The target is a DUF982 domain-containing protein from Phyllobacteriaceae: MDRLQFFMPVRLVVGSDEIVTEIYSVDQALDFLQAWPVGRQGPVYRTTLKACTAAMIDQVTAEDARRSFMAFSRMTGLLSRDATIPPAPDPDAWTRPAAK

The starting binder is a nanobody (VHH): EVQLVESGGGLVQPGGSLTLSCAASGFTFSDYVMAWYRQAPGKKRELVAGIFTAGFSDYMDSVKGRFTISRDNAKNSVYLQMNSLRAEDTAVYYCAAVDAVTSDPENYWGQGTLVTVSS

Predicted complex (target, then binder):
């Protein structure tokens, strides 16, 4: 098995067309991160990039990189709509006005 | 049952320091990404710092060099050391845990701890 292959792919919903993209390896995760908008390259992005880059040079495992990329995807709201992937946290969820 | 319990918030003068702690239970702590978010009144919640399972971390630009995130897997705890505090750091600070692995992953949140930076 390829050292950089993910045990389980990360499934993303990307863009306004709601296209499902599957990421199968550290290489593919890095390709996705390289295309990430510059104005959205905050701490979660940078930390994920560090983890994936470290996996390329055997400093961490491919599973470490996959977990990092999953967390990035959850925290940025890109995960596929299966039952195991909740939306990104909404701080207004507990401060929302009483709904009818 | 997952629990995240923040502590260490309070009133502090500008230039002062505080250490926030978050004690976690109900999950395999070493498998989770831990993060601190904050929200000031009338502002959007923002990510302050994250520390991933392999120990990589980073910070929002305005706190870099002043804040340090760390984790102690033996104590199931994550910390935020806040130095050189400024009025704009006043907010409710939330501990968050993100599971990237299991079939029942959820984002988990603490109740928050208030930090007030005021003379």
């Amino acid at each position: 098995m390829d050292r950089l292959q993910f045990f389980m792919p990360v499934r993303l919903v990307v863009g306004s067309d709601e296209i499902v993209t599957e990421i199968y390896s550290v290489d593919q995760a890095l390709d996705f991160l390289q295309a990430w908008p510059v104005g959205r390259q905050g701490p979660v992005y940078r930390t994920t990039l560090k983890a994936c880059t470290a996996a390329m040079i055997d400093q961490v495992t491919a599973e470490d990189a996959r977990r990092s990329f999953m967390a990035f995807s959850r925290m940025t709201g890109l995960l596929s709509r299966d039952a195991t992937i909740p939306p990104a946290p909404d701080p207004d969820a507990w401060t929302r006005p009483a709904a009818k | 049952e997952v629990q995240l319990v923040e502590s260490g918030g309070g009133l502090v003068q500008p230039g002062g320091s505080l250490t926030l702690s978050c004690a976690a239970s109900g999950f395999t702590f070493s498998d989770y990404v831990m993060a601190w978010y904050r929200q000031a009144p009338g502002k959007k919640r923002e990510l302050v710092a994250g520390i991933f399972t392999a120990g990589f971390s980073d910070y929002m630009d305005s706190v870099k060099g002043r804040f340090t995130i760390s984790r102690d897997n033996a104590k199931n705890s994550v910390y935020l050391q806040m130095n050189s505090l400024r009025a704009e750091d006043t907010a409710v600070y939330y501990c968050a845990a993100v599971d990237a692995v299991t079939s029942d992953p959820e984002n988990y949140w603490g109740q928050g701890t208030l930090v007030t930076v005021s003379s």

The site is mostly helical and rich in basic residues. The binder's CDR2 lies along target Pro43 to Ala54, a stretch that includes Arg46 and Lys50, while CDR1 and CDR3 meet target Arg67, Ala71, Arg74 and Met75. Numbering runs sequentially along each chain, without an antibody scheme.

All structures and outcomes here are computed, not measured. Every change is in the binder, and each variant is compared with the parent, meaning the best design so far.

## Variant 1: Phe56 to Val, Asp58 to Glu

Phe56 rests on target Lys50, Ala51, Ala54 and Val60, and binder Asp58 forms salt bridges with target Arg46 and Lys50. The predicted call for Val and Glu here: much weaker binding. No reliable pose emerges, so the contacts cannot say which change is responsible.

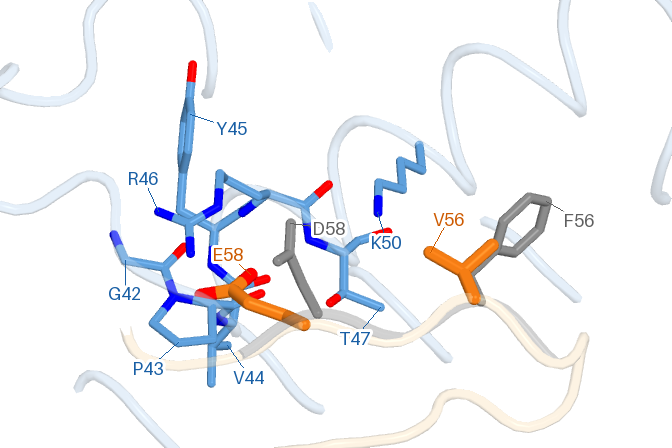
Asp58 to Glu and Phe56 to Val overlaid on the parent's pose, with old side chains gray, new ones orange and target residues, including Arg46, Thr47 and Lys50, blue. These views use one predicted model apiece and draw its polar contacts as dashes; only those that persist from model to model count as bonds in the text.

## Variant 2: Phe56 to Thr, Ser57 to Glu

The same ring is replaced, along with Ser57, which has a backbone hydrogen bond to target Lys50. Predicted binding worsens sharply. The binder cannot be placed with confidence. Losing Phe56 is the common thread with variant 1, although neither variant isolates it.

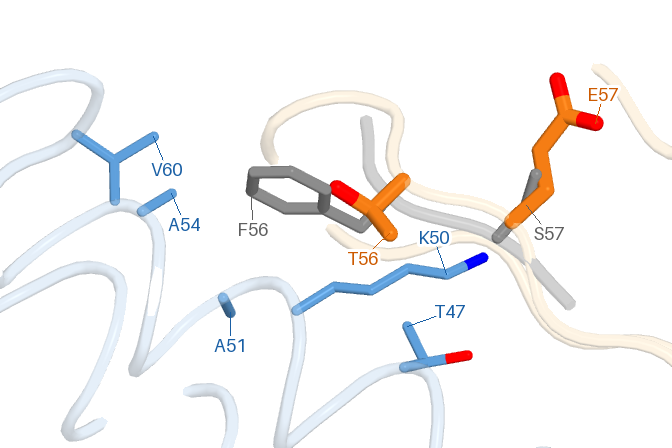
Phe56 to Thr and Ser57 to Glu on the parent's pose, near target Lys50, Ala51, Ala54 and Val60.

## Variant 3: Ser103 to Glu, Asp104 to Glu

Neither CDR3 residue has a consistent target contact in the parent. Introducing glutamate at both is predicted to raise binding, and this becomes the parent.

The pose shifts. Glu103 forms a salt bridge with target Arg11 and leans on target Arg81, and both glutamates make backbone hydrogen bonds to target Arg74. Binder Val101 and Asn107 gain contacts with target Arg66 and Arg74, respectively. Longer acidic side chains plausibly suit this arginine cluster, but the credit belongs to the pair.

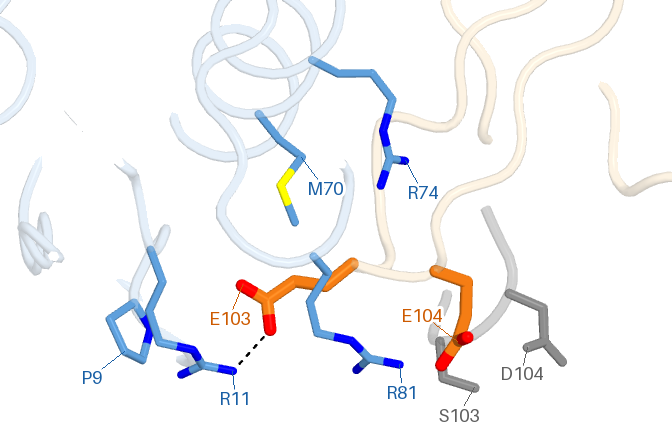
Ser103 to Glu and Asp104 to Glu, with the old binder overlaid on the new pose, near target Arg11, Arg74 and Arg81.

## Variant 4: Glu106 to Asn

Glu106 in CDR3 only grazes target Arg74. The predicted call for Asn: stronger binding, so it is carried forward. Asn106 is just as peripheral, and the contacts do not explain the gain.

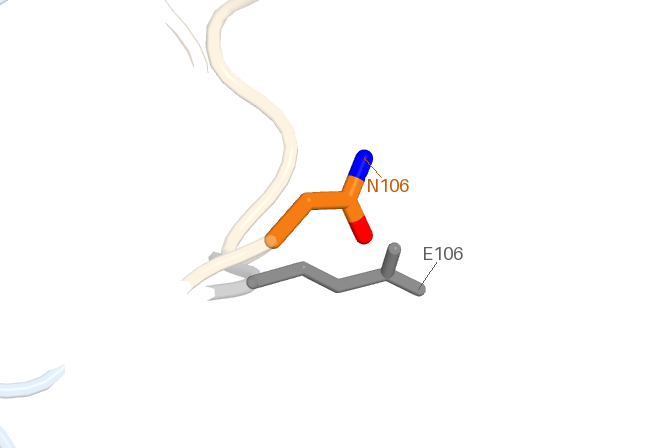
Glu106 to Asn, with no target residue near enough to draw.

## Variant 5: Phe52 to Ser, Asp99 to Glu

Phe52 in CDR2 covers target Val44, Thr47, Thr48, Ser68 and Ala71, while Asp99 in CDR3 has a backbone hydrogen bond to target Arg74. With both changed, modelled binding worsens. Glu99 keeps that bond, but Ser52 merely brushes target Ser68, and binder Asp58 loses its bond to target Thr47. The space left by the ring is the likelier cause.

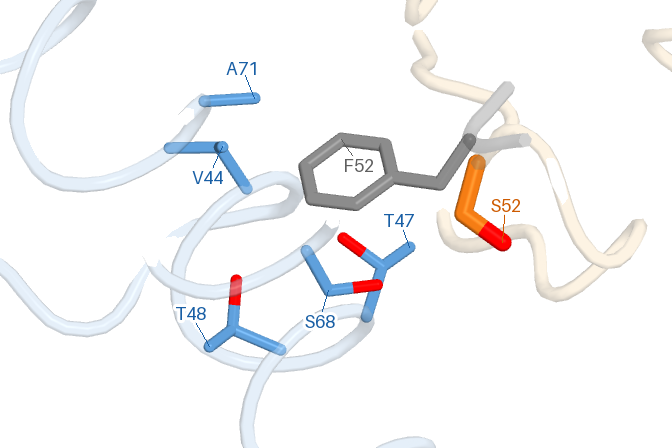
Phe52 to Ser among target Val44, Thr47, Thr48, Ser68 and Ala71.

## Variant 6: Phe56 to Ile

This time the ring over target Lys50, Ala51, Ala54 and Val60 changes alone. Introducing Ile is expected to lower binding greatly. It contacts target Thr47, Lys50 and Ala51 but misses Ala54 and Val60, suggesting that this patch needs the ring's reach as well as its hydrophobicity.

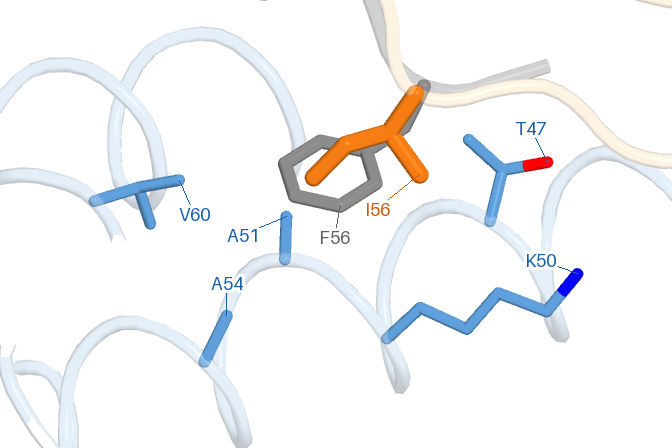
Phe56 to Ile beside target Thr47, Lys50, Ala51, Ala54 and Val60.

## Variant 7: Ala100 to Glu

Ala100 in CDR3 sits against target Arg67. The computed call for Glu: far weaker binding, with no trustworthy pose. An acid beside an arginine looks attractive, but there may be room only for a small side chain.

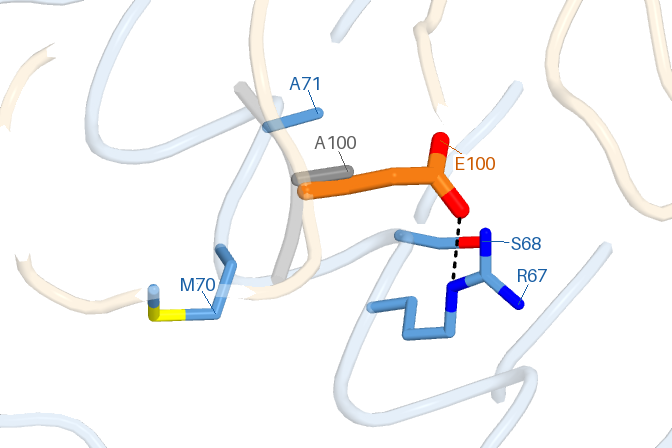
Ala100 to Glu near target Arg67, Ser68, Met70 and Ala71.

## Variant 8: Glu103 to Tyr

In the current parent, Glu103 simply rests against target Arg81. With Tyr there, predicted binding holds about level, and the parent stays. The ring lies on target Arg11, Met70 and Leu79 and hydrogen bonds to the target backbone at Pro9 and Arg11. The pose shifts, adding packing on target Trp94 but losing the binder's Tyr37 contact with target Met75 and its Val101 bond to target Arg66. Gains and losses may cancel.

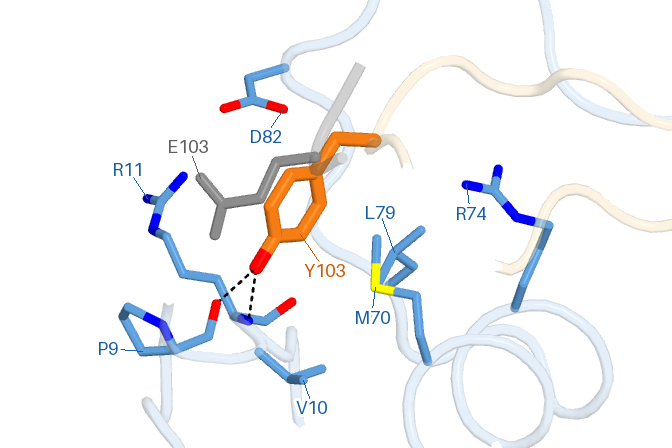
Glu103 to Tyr with target Pro9, Arg11, Met70 and Leu79.

## Variant 9: Phe52 to His, Glu103 to Gln

Phe52 spans the target surface between Val44 and Ala71, and binder Glu103 touches target Arg81. Introducing His and Gln is predicted to lower binding steeply. His52 hydrogen bonds to target Ser68 but gives up target Val44, Thr48 and Ala71, while binder Gln103 contacts target Arg11 and Met70. Lost packing at 52 would fit variant 5, though the lost charge may contribute.

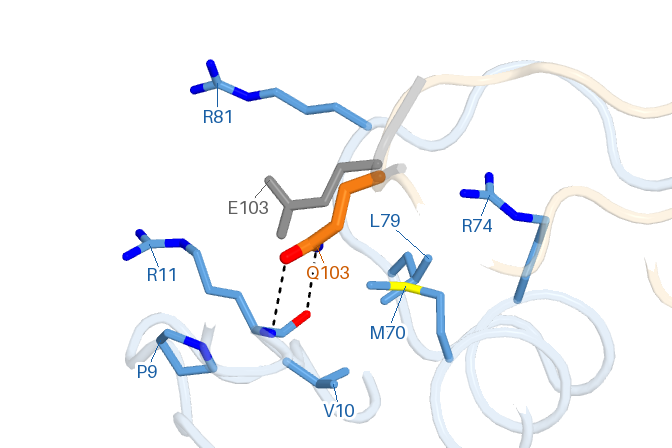
Glu103 to Gln with target Arg11, Met70 and Arg81.

## Variant 10: Asp58 to Glu

Asp58 pairs with target Arg46 and Lys50 and has a backbone hydrogen bond to target Thr47. The predicted call for Glu alone: a large loss of binding. Glu58 lies against target Pro43 and Thr47 without those polar interactions, and binder Ser57 loses its bond to target Lys50. The charge is unchanged, so the extra methylene probably spoils the geometry.

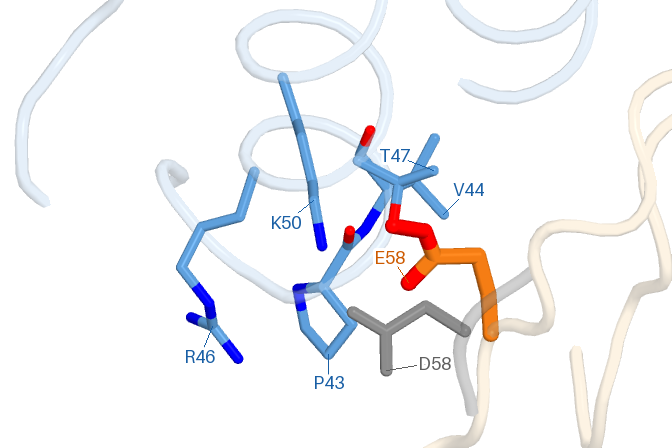
Asp58 to Glu beside target Pro43, Arg46, Thr47 and Lys50.

## Variant 11: Asn106 to Trp

Asn106 makes only glancing contact with target Arg74. With Trp in its place, computed binding worsens markedly. The pose shifts, yet Trp106 hardly engages the target either. Its bulk may disturb the loop, but the contacts offer no clear cause.

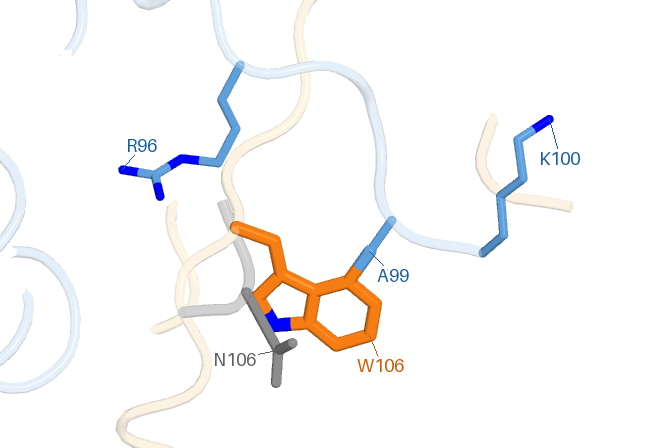
Asn106 to Trp with target Arg96, Ala99 and Lys100.

## Variant 12: Val98 to Asp

Val98 in CDR3 nestles against target Arg74 and Met75. Introducing Asp is expected to cut binding severely. No dependable pose results. A likely cost is stripping water from a carboxylate beside the methionine, which the nearby arginine may not repay.

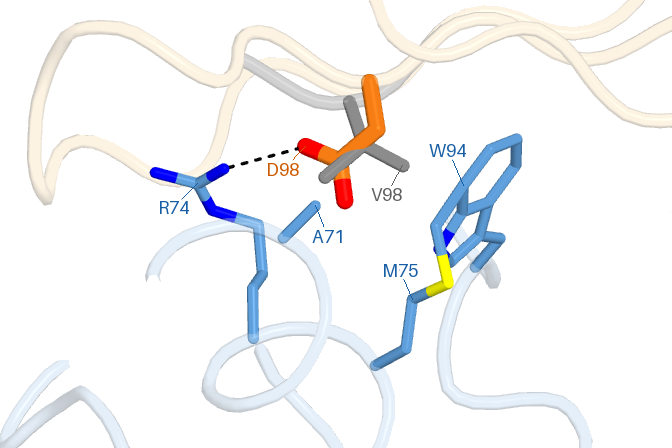
Val98 to Asp among target Ala71, Arg74, Met75 and Trp94.

## Variant 13: Thr102 to Val

Thr102 in CDR3 makes a backbone hydrogen bond to target Arg74. The predicted call for the similarly shaped Val: much poorer binding. Val102 touches target Met8 and Met70, but the bond is gone. The hydroxyl may help hold the loop in a shape that allows it.

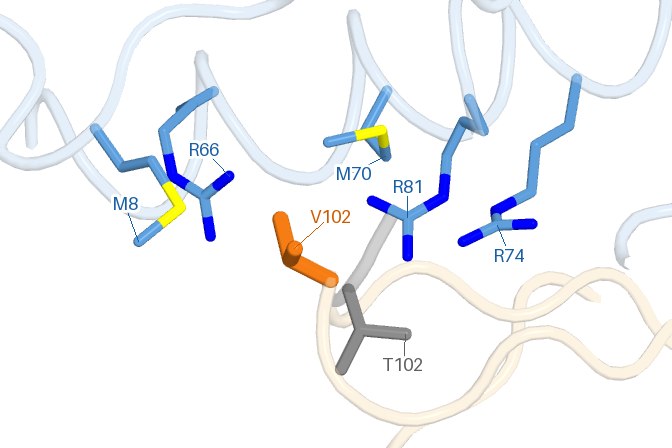
Thr102 to Val near target Met8, Met70 and Arg74.

## Variant 14: Val33 to Ala, Tyr59 to Phe

Val33 in CDR1 contacts target Ala71, and Tyr59 in CDR2 has a backbone hydrogen bond to target Arg46. With both trimmed, predicted binding improves, making this the parent. Ala33 scarcely reaches target Ala71, binder Phe59 keeps the bond, and binder Phe52 trades target Thr48 for Met75. That ring may have room to settle differently, but neither change is tested alone.

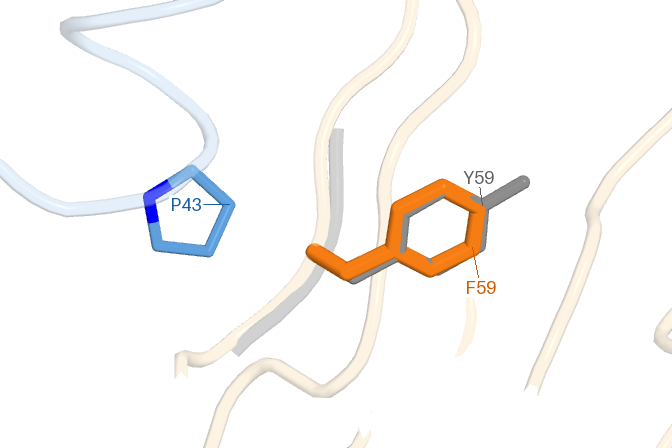
Tyr59 to Phe near target Pro43.

## Variant 15: Asp31 to Lys, Asp58 to Asn

Asp31 in CDR1 forms a salt bridge with target Arg67, as binder Asp58 does with target Arg46 and Lys50. Introducing Lys and Asn is predicted to lower binding drastically. The pose is too uncertain to read, but removing acids and adding a positive charge probably suits this basic surface poorly.

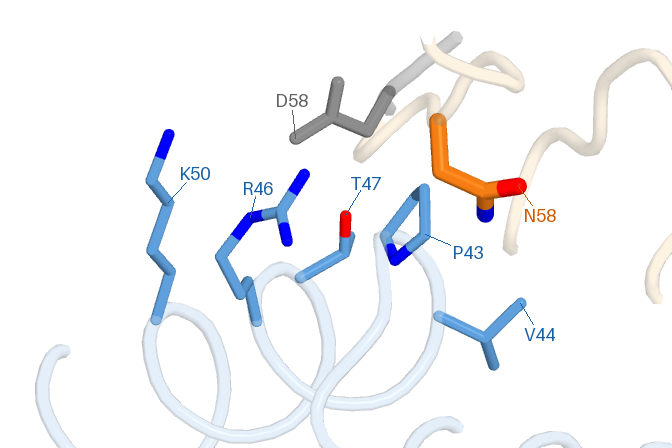
Asp58 to Asn with target Arg46, Thr47 and Lys50.

## Variant 16: Phe59 to Leu, Pro105 to His

Phe59 has its backbone bond to target Arg46, while Pro105 in CDR3 skims target Arg74 and Asp82. The modelled call for the pair: far weaker binding. The contacts are essentially unchanged and do not explain it. Losing proline's restraint on the loop is one possibility.

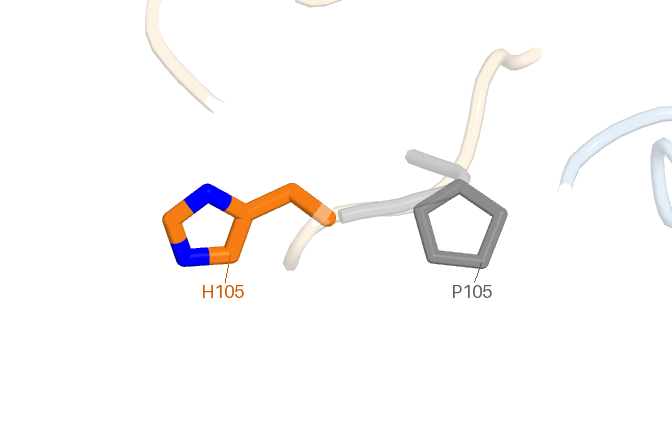
Pro105 to His, with the old binder overlaid on the new pose and no target residue close enough to show.

## Variant 17: Thr102 to Ser

This change removes a methyl group from Thr102, the residue backbone-bonded to target Arg74. Predicted binding holds, and the parent keeps Thr. Ser102 preserves the bond, which, set beside the Val result, suggests that the hydroxyl matters more than the methyl.

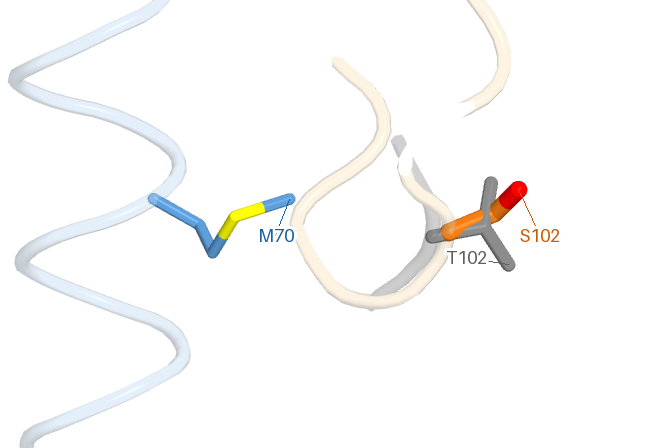
Thr102 to Ser beside target Met70.

## Variant 18: Phe59 to Tyr, Pro105 to Tyr

Phe59 bonds to target Arg46, and binder Pro105 lightly touches target Arg74 and Asp82. Introducing Tyr at both is predicted to lower binding substantially. Tyr59 retains the backbone bond and Tyr105 spreads over target Arg74, Leu79, Asp82 and Ile85, but binder Asn107 loses its hydrogen bond to target Arg74. Earlier parents carry Tyr59, so suspicion falls mainly on replacing the proline, without proof.

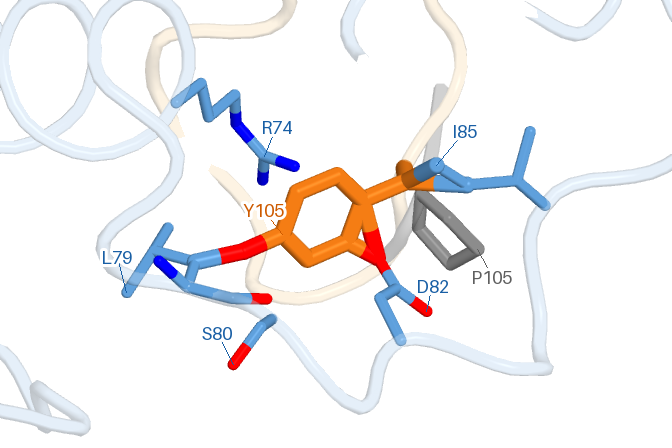
Pro105 to Tyr with target Arg74, Leu79, Asp82 and Ile85.

## Variant 19: Asp31 to Tyr

Asp31, the salt bridge partner of target Arg67, now changes alone. The predicted call: about the same binding, so the parent stays. Tyr31 finds no lasting contact, suggesting that this bridge contributes little.

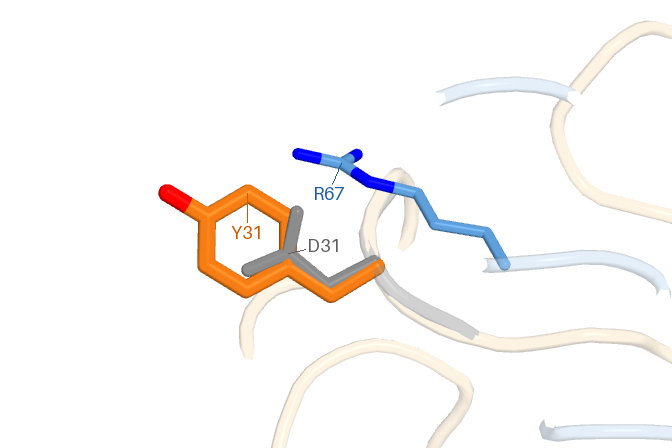
Asp31 to Tyr near target Arg67.

## The resulting design and what the target wants

The best design is variant 14, which is predicted to bind far better than the start. It carries Val33 to Ala, Tyr59 to Phe, Ser103 to Glu, Asp104 to Glu and Glu106 to Asn.

Its sequence is: EVQLVESGGGLVQPGGSLTLSCAASGFTFSDYAMAWYRQAPGKKRELVAGIFTAGFSDFMDSVKGRFTISRDNAKNSVYLQMNSLRAEDTAVYYCAAVDAVTEEPNNYWGQGTLVTVSS

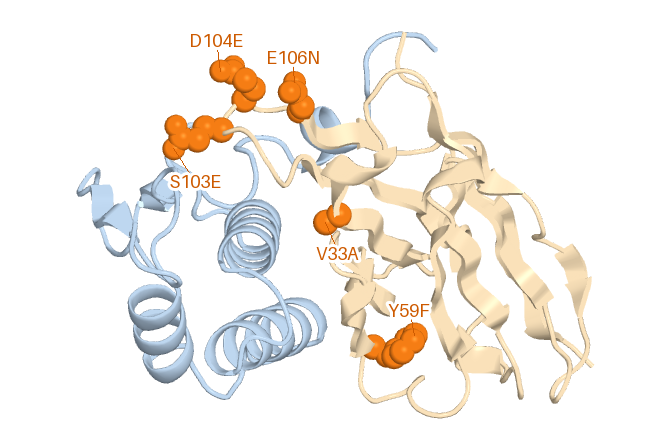
The whole final complex, with the target pale blue, the binder pale orange and side chains that differ from the start as orange spheres.

In CDR2, the predictions favor phenylalanine at 52 and 56 to cover the nonpolar patches on the target's helices, and a short acid, Asp58, to meet target Arg46 and Lys50. Every variant that replaces one of these fares worse.

In CDR3, they favor compact nonpolar residues at 98 and 100, Thr or Ser at 102, and a loop shape that keeps the backbone hydrogen bonds to target Arg74. Glutamates at 103 and 104 help as a pair and, in the final model, form salt bridges with target Arg11 and Arg81, although 103 also accepts Tyr. Binder Asn106 is preferred over Glu or Trp, Ala33 and Phe59 are favored together, and Pro105 looks worth keeping, though it changes only in pairs. Position 31 takes Asp or Tyr about equally well.

The predictions argue against shrinking the rings at 52 and 56, lengthening Asp58, removing the hydroxyl at 102 or adding bulk at 106. They also disfavor acids at 98 and 100: even on this basic target, negative charge seems to help only where the side chain fits.